A nanobody against the copper and silver efflux protein CusF

This site poses a problem of mixed chemistry. Small nonpolar side chains lie among serines, lysines and arginines, so a binder has to cover greasy surface without burying polar groups that are then left with no partner. The target was CusF, a Cu/Ag efflux protein from the Telluria group, and the binder was a nanobody of 121 residues. All structures and binding effects described here were computed, and none was measured.

Target sequence: MKTSIASAVLISIGLMLGSTASAQRHDEGGSTHGLSRTTGKGTITQIDLPAKKVTLDHEPIGKYKMEAGSHGFPIRSASTAAKVAVGDKVDFTIESRGNTMVITRLHKQK

Starting nanobody: QVQLQESGGGLVQPGGSLRLSCAASGRTFSIDEVSWFRQAPGKEREFVATAVFSAGKTFYADSVQGRFTVSRDNAKNTVYLQMNSLKPEDTAVYYCAIPDPRSFYPSDYYWGQGTQVTVSS

The predicted pose of the binder on its target:
């Protein structure tokens, strides 16, 4: 269960609320092969570029069965969020590998 | 294939200044995002600064804010860390790092070899 230390810490805040149920099912999207990608929408409530993390108040993300809410996500690099600010409404791309989710794109909505 | 080498470290008295350099070589790319880290003996490596030059954004650890400045010389593909008002607690090996653009994980960097900075009276 210790795959990526920095990313796992951040994702566990958002994922641990439902993780017990997933332990009793067959993996969908694979544990070791499971690189997946989806998009979402939300508002940035916190940016921590030194830690490479953003917090989003986001709409539901159906592919990951994630309800609307406020969650922190690692970003791929400081550049990913360098042109956005707290309070911006954004479209974002999340990629997932195993239990690790990383925002790979963040674009301010017009 | 990217090789990073820090230089400019040394012994300096409290209140003094040093400028560290981070030079990229090998199959070099224009450096846009760079991070500086430091590690004191017996301690974990800690964040010092991150710059994203194309966005004009630089972020510093609270402990160095206002004393350290990151800059870049595009012509030499070199990044600098200007360190002013140095304190004994700044004593560490300093590393530059650039993110691996092909890695999924945010913590995957190309690292330099490190340069020693010692602040002592």
């Amino acid at each position: 269960m210790k795959t990526s230390i920095a990313s796992a810490v951040l994702i566990s805040i958002g994922l641990m609320l439902g993780s017990t149920a997933s332990a009793q099912r067959h993996d969908e999207g694979g544990s070791t092969h499971g690189l997946s990608r989806t998009t979402g929408k939300g508002t940035i409530t916190q940016i921590d570029l030194p830690a490479k993390k953003v917090t989003l108040d986001h709409e539901p993300i159906g592919k990951y069965k994630m309800e609307a809410g406020s969650h922190g996500f690692p970003i791929r690099s400081a550049s990913t969020a360098a042109k956005v600010a707290v309070g911006d409404k954004v479209d974002f791309t999340i990629e997932s590998r195993g239990n690790t989710m990383v925002i790979t794109r963040l674009h301010k909505q017009k | 294939q990217v090789q990073l080498q820090e230089s400019g470290g040394g012994l300096v008295q409290p209140g003094g200044s040093l400028r560290l350099s981070c030079a990229a070589s090998g199959r070099t790319f224009s450096i846009d995002e760079v991070s500086w880290f430091r590690q004191a003996p017996g301690k974990e490596r800690e964040f010092v600064a991150t710059a994203v030059f194309s966005a004009g954004k630089t972020f510093y650890a609270d402990s160095v804010q206002g004393r350290f400045t990151v800059s870049r010389d595009n012509a030499k593909n070199t990044v600098y860390l200007q360190m002013n008002s140095l304190k004994p607690e700044d004593t560490a090996v300093y590393y530059c790092a650039i993110p691996d653009p092909r890695s999924f994980y945010p913590s995957d960097y190309y690292w330099g070899q490190g340069t020693q900075v010692t602040v002592s009276s």

Numbering runs sequentially along each chain and follows no antibody scheme. In the starting model, the nanobody's E33, in CDR1, hydrogen bonded to target S77 and to the backbone of A78 and S79. Framework F47 and the CDR2 residues V52, A55 and F59 covered target L49, P50 and part of the stretch from A78 to K83. From CDR3, F104 lay across the target strands bearing E95 to R97, T100 and V102, while P106 and Y109 engaged target K52.

The first trial was F59Y, in CDR2, where the phenylalanine rested against target L49 and P50. With F59Y, the binder was expected to bind about as tightly as the starting design. The tyrosine kept L49 but left P50 as the nanobody moved, and its hydroxyl found no hydrogen bond partner on the target. The extra polar group seemed to offer nothing to this nonpolar patch, and F59 stayed.

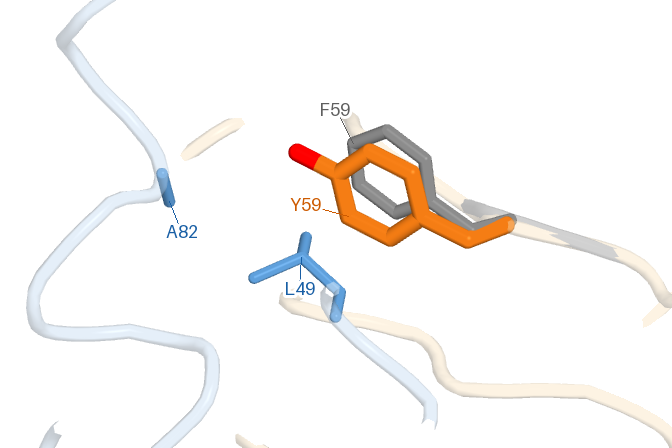
F59Y near target L49 and A82, with the old binder laid onto the new pose, the old side chain in gray, the new one in orange and target residues in blue. Only one of the repeated predictions is pictured each time, with dashes for its possible hydrogen bonds; the text counts only contacts that most of the models share.

Trial 2 made P101V, at a CDR3 proline with no consistent target contact. Once this change was made, the predicted grip was about the same as before. The valine made no lasting contact either, although the binder repositioned, bringing its F37 against target I5 and its D100 into a salt bridge with target K2. These contacts near the target's N terminus brought no apparent net benefit, and the change was not kept.

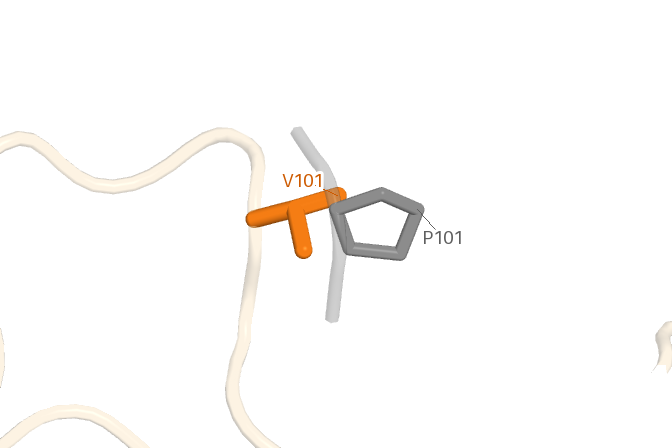
P101V, with no target residue close enough to be drawn.

Trial 3 was V52T, at the CDR2 valine that touched target A78, S79 and A82. Against the best design so far, V52T was predicted to leave a poorer binder. The threonine retained only S79, and the binder's E33 lost both A78 and its hydrogen bond to S77. Threonine is nearly the shape of valine, so the likely trouble was placing a hydroxyl where a methyl had faced alanines.

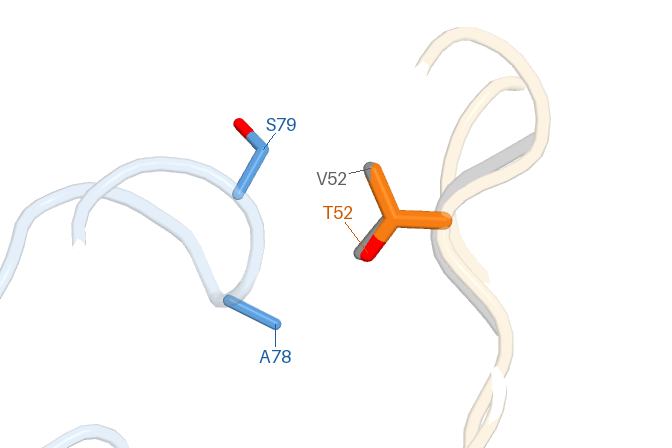
V52T beside target A78 and S79, with the old binder laid onto the new pose.

Trial 4 tried P106F. This CDR3 proline contacted target K52, I75, R76 and V102, and its backbone hydrogen bonded to K52. In a word, the prediction was worse. The phenylalanine lay against R97, T100 and V102 instead, the bond to K52 was gone, and the binder's F104 lost T100. The large ring appeared to intrude on its neighbor's territory while giving up the proline's own.

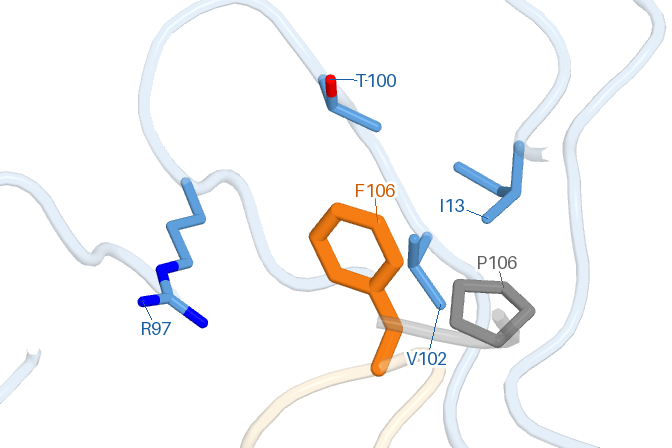
P106F with target I13, R97, T100 and V102, the old binder laid onto the new pose.

Trial 5 replaced the same proline, with the same contacts, through P106V. Put simply, the modelled binder stuck less tightly. Valine preserved contact with target K52, R76 and V102, but lost I75 and the backbone hydrogen bond. Since both a large and a compact hydrophobe lost that bond, proline probably contributed by holding the backbone in a shape that presented its carbonyl to the lysine.

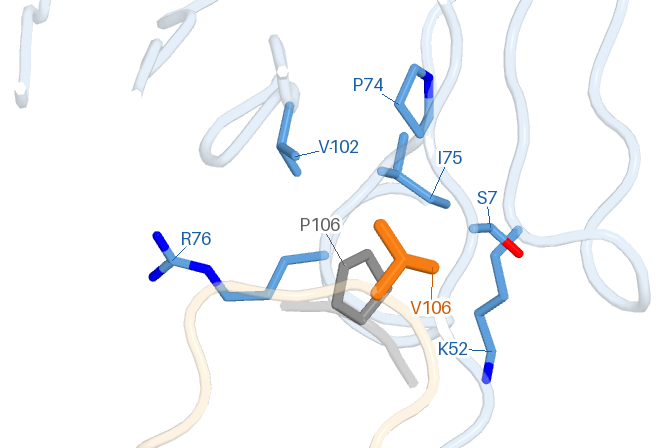
P106V among target S7, K52, P74, I75, R76 and V102.

Trial 6 was S103E, at a CDR3 serine that only grazed target R76. With S103E, the binder was expected to bind less tightly. The glutamate brushed K2 and R76 without forming a salt bridge to either, and the binder's P106 lost target I75. Nearby positive charge was apparently not enough to pay for accommodating a longer, charged side chain.

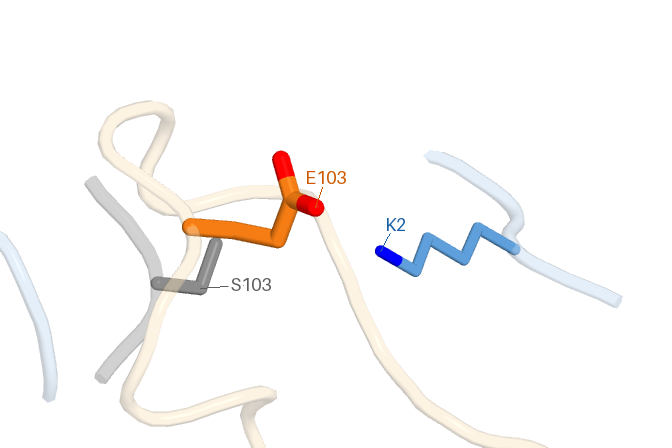
S103E near target K2.

Trial 7 made Y105N, at the CDR3 tyrosine that leaned on target T100. Once it was made, the computed grip was looser than that of the best design so far. The asparagine left T100 and scarcely reached R76. The backbone at binder positions 101 and 103 gained hydrogen bonds to R76, but P106 no longer lay against target K52 or I75. The aromatic ring may have helped seat the loop in a way that the new bonds could not replace.

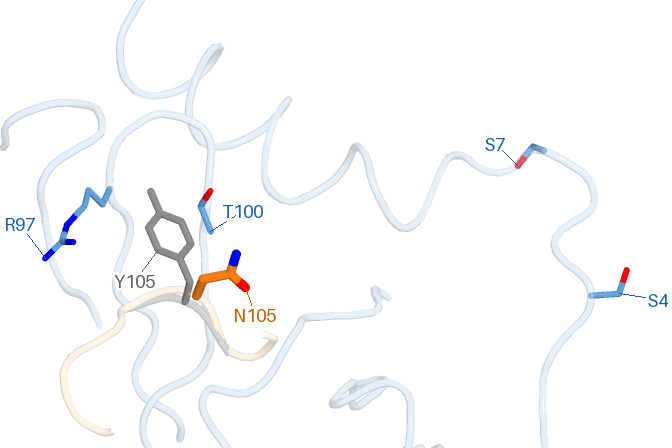
Y105N with target S4, S7, R97 and T100.

Trial 8 was Y109W, at the CDR3 tyrosine that hydrogen bonded to target K52. Against the best design so far, still the starting one, it was predicted to give a poorer binder. Tryptophan lay against K52, while the binder's P106 lost its hydrogen bond and side-chain contact with that lysine, along with I75. New backbone bonds to target R76 again failed to compensate. The bulky indole may have crowded P106 away from K52.

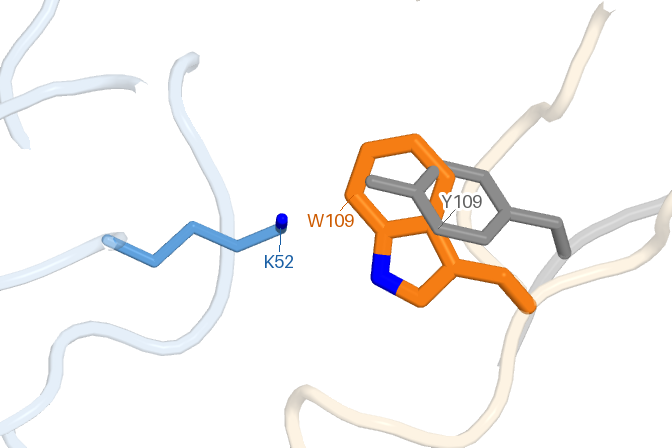
Y109W beside target K52.

Trial 9 made S103G, at the serine on the fringe of target R76. The one-word summary of this prediction was better, and S103G was carried forward. The glycine backbone hydrogen bonded to R76. As the nanobody resettled, its K57 reached target A82, P99 reached S77 and S107 reached I5, although P106 lost I75 and R76, and F104 lost L35. Similar bonds to R76 had appeared in poorer designs, so the likelier explanation was that glycine gave the turn more room and backbone freedom.

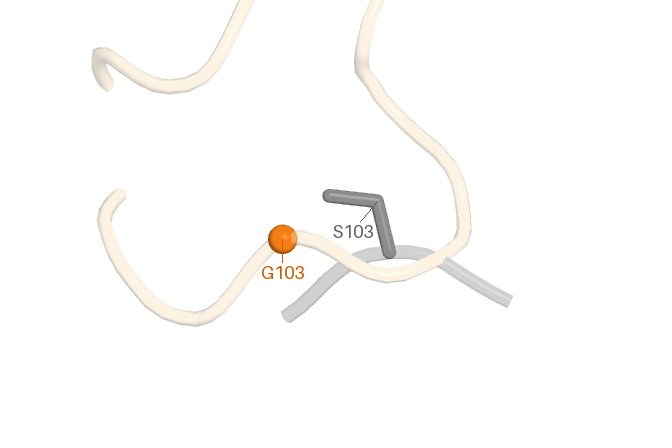
S103G, with no target residue close enough to be drawn.

Trial 10 was P99E, at the CDR3 proline now touching target S77. Put simply, it was predicted to make the binder stick far less tightly. The glutamate kept that contact and even hydrogen bonded to S77, while the binder's S107 lost target I5, so the contacts hardly explained the size of the loss. Removing proline's restraint could have been costly, as could adding a carboxylate where the binder's E33 already engaged the same serine.

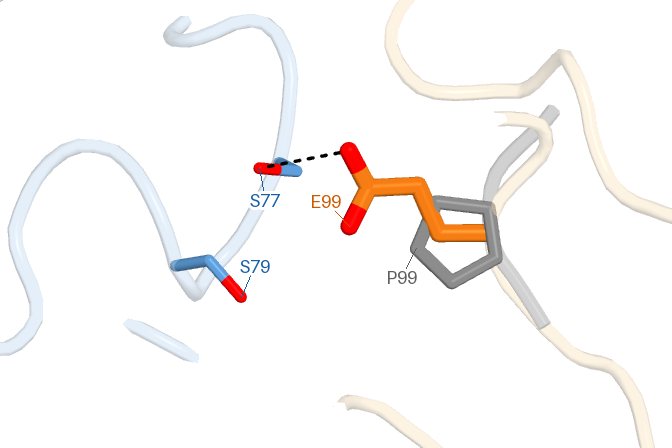
P99E next to target S77 and S79.

Trial 11 repeated F59Y on the design carrying S103G, where the phenylalanine still touched target L49 and P50. With this change, the binder was expected to bind about as tightly as the best design so far. Tyrosine again kept only L49, this time without the nanobody moving appreciably. The hydroxyl seemed tolerated but unhelpful in both backgrounds, and phenylalanine was retained.

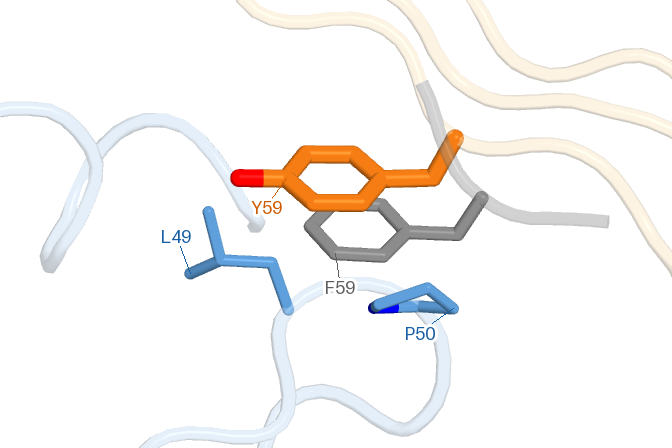
F59Y beside target L49 and P50.

Trial 12 made Y109L, at the tyrosine that still hydrogen bonded to target K52. Once it was made, the modelled binder gripped more tightly than the best design so far, and Y109L joined S103G. Leucine made only glancing contact with K52, and the binder's F104 and S107 lost target T100 and I5, respectively. The contacts did not account for the gain. Taken with the tryptophan result, it suggested that the hydrogen bond was dispensable and that less bulk suited the space beside the lysine.

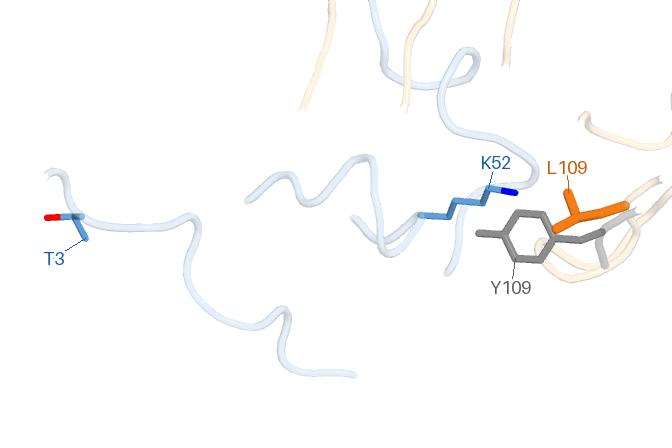
Y109L with target T3 and K52.

Trial 13 was G103N, at the glycine that by now only skirted target R76. Against the best design so far, it was predicted to leave a far poorer binder. Asparagine was just as marginal to R76, the nanobody stayed in place, and its F104 and P106 actually regained target T100 and R76. The contacts gave no reason for the loss. With glycine favored over serine, and both glutamate and asparagine unfavorable, the position probably had little tolerance for a side chain, perhaps because of strain within the loop.

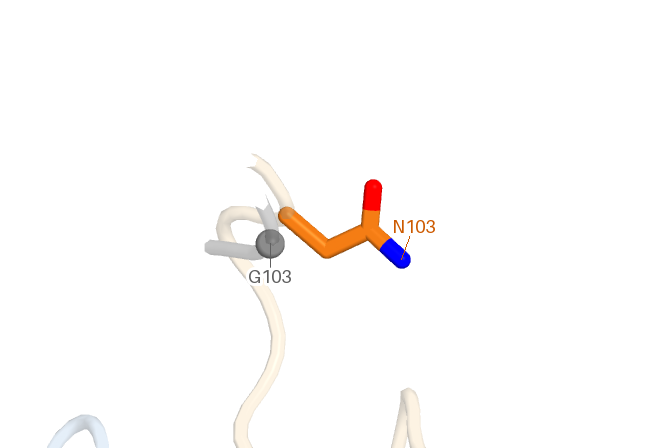
G103N, with no target residue close enough to be drawn.

Trial 14 tried K57L, in CDR2, where the lysine lay against target A82 and hydrogen bonded to its backbone. In a word, the computed outcome was better, and the change was kept. Leucine gave up the hydrogen bond but touched both A82 and L49. The binder's F59 gained target A78 and F104 recovered T100, while A55 lost A82. A branched hydrocarbon probably suited this patch of leucine and alanines better than a charged amine, which is costly to strip of water.

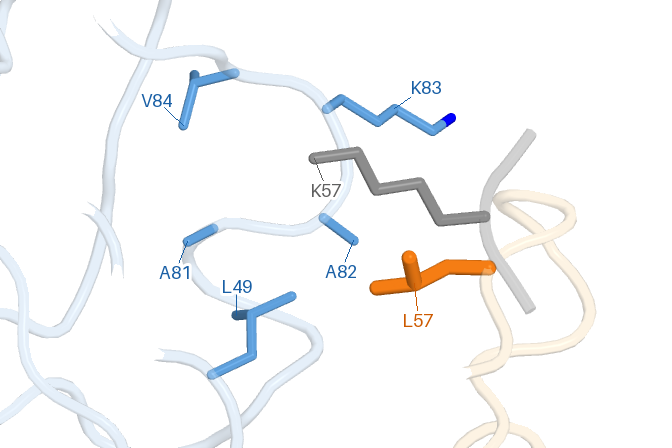
K57L with target L49, A81, A82, K83 and V84.

Trial 15 was Y105W, at a tyrosine that now contacted target L10 as well as T100. Put simply, the change made the modelled binder stick less tightly. Tryptophan held T100 but lost L10, and the binder's F104 and P106 lost target T100 and P74, respectively. Both a smaller and a larger residue had now disturbed the neighboring P106, which suggested that tyrosine's size helped position the loop.

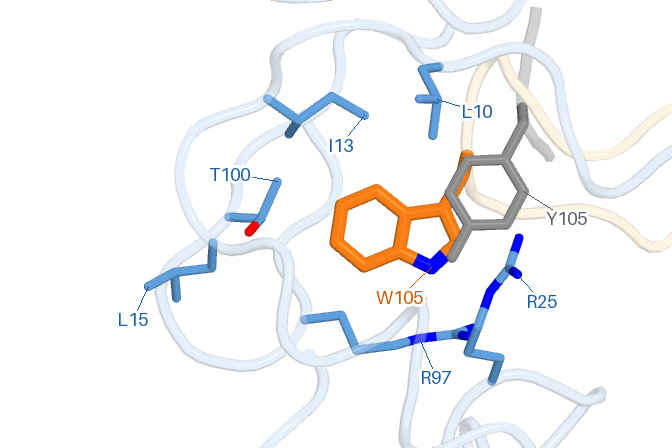
Y105W with target L10, I13, L15, R25, R97 and T100.

Trial 16 made P99Y, at the proline resting on target S77. With P99Y, the binder was expected to bind less tightly. Tyrosine touched R76 and S77 and hydrogen bonded to the R76 backbone. The binder's E33 gained a salt bridge to target K52 but lost a hydrogen bond to S79, while F59 lost A78 and F104 lost S96. As with glutamate, a new hydrogen bond did not make up for replacing proline, whose compact, rigid ring may have supported the surrounding interface.

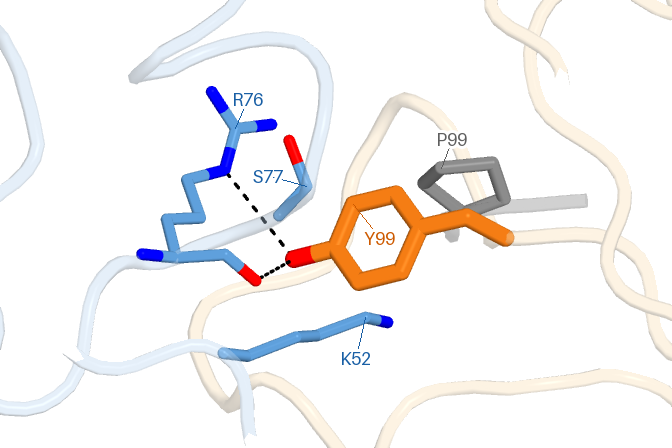
P99Y with target K52, R76 and S77.

The best design overall carried K57L/S103G/Y109L. It was predicted to bind far better than the start, and its interface was modelled with confidence.

Final nanobody: QVQLQESGGGLVQPGGSLRLSCAASGRTFSIDEVSWFRQAPGKEREFVATAVFSAGLTFYADSVQGRFTVSRDNAKNTVYLQMNSLKPEDTAVYYCAIPDPRGFYPSDLYWGQGTQVTVSS

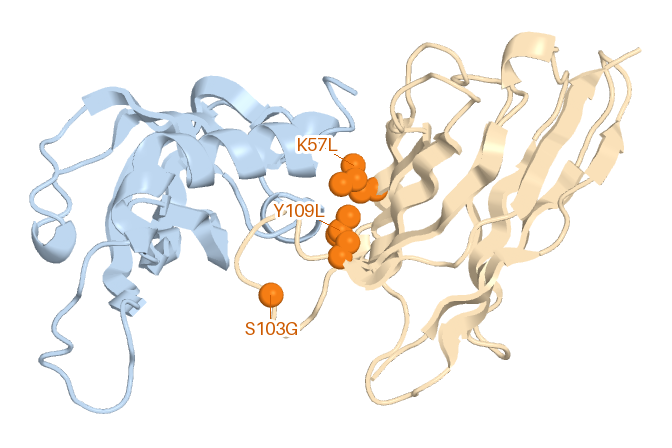
The final complex, with the target in pale blue, the binder in pale orange and the side chains that differ from the start as orange spheres.

The predictions favor a binder that meets target L49, P50, A78 and A82 with nonpolar side chains, supplied here by F47, V52, L57 and F59. A hydroxyl was unfavorable at binder position 52 and brought nothing at 59. Beside this patch, E33 provides the hydrogen bonds to target S77, A78 and S79, and F104 covers the strands around E95 to R97, T100 and V102. Both persisted in the final interface, though neither was varied.

In CDR3, the predictions favor tyrosine at 105 against target L10 and T100, proline at 106 with its backbone bonded to target K52, and proline at 99 against target S77. They also favor glycine at 103 and leucine over an aromatic at 109, although neither makes much direct contact. They argue against replacing those two prolines, enlarging 105 or 109 to tryptophan, shrinking 105 to asparagine, or adding polar side chains at 99 or 103 in pursuit of a hydrogen bond or salt bridge.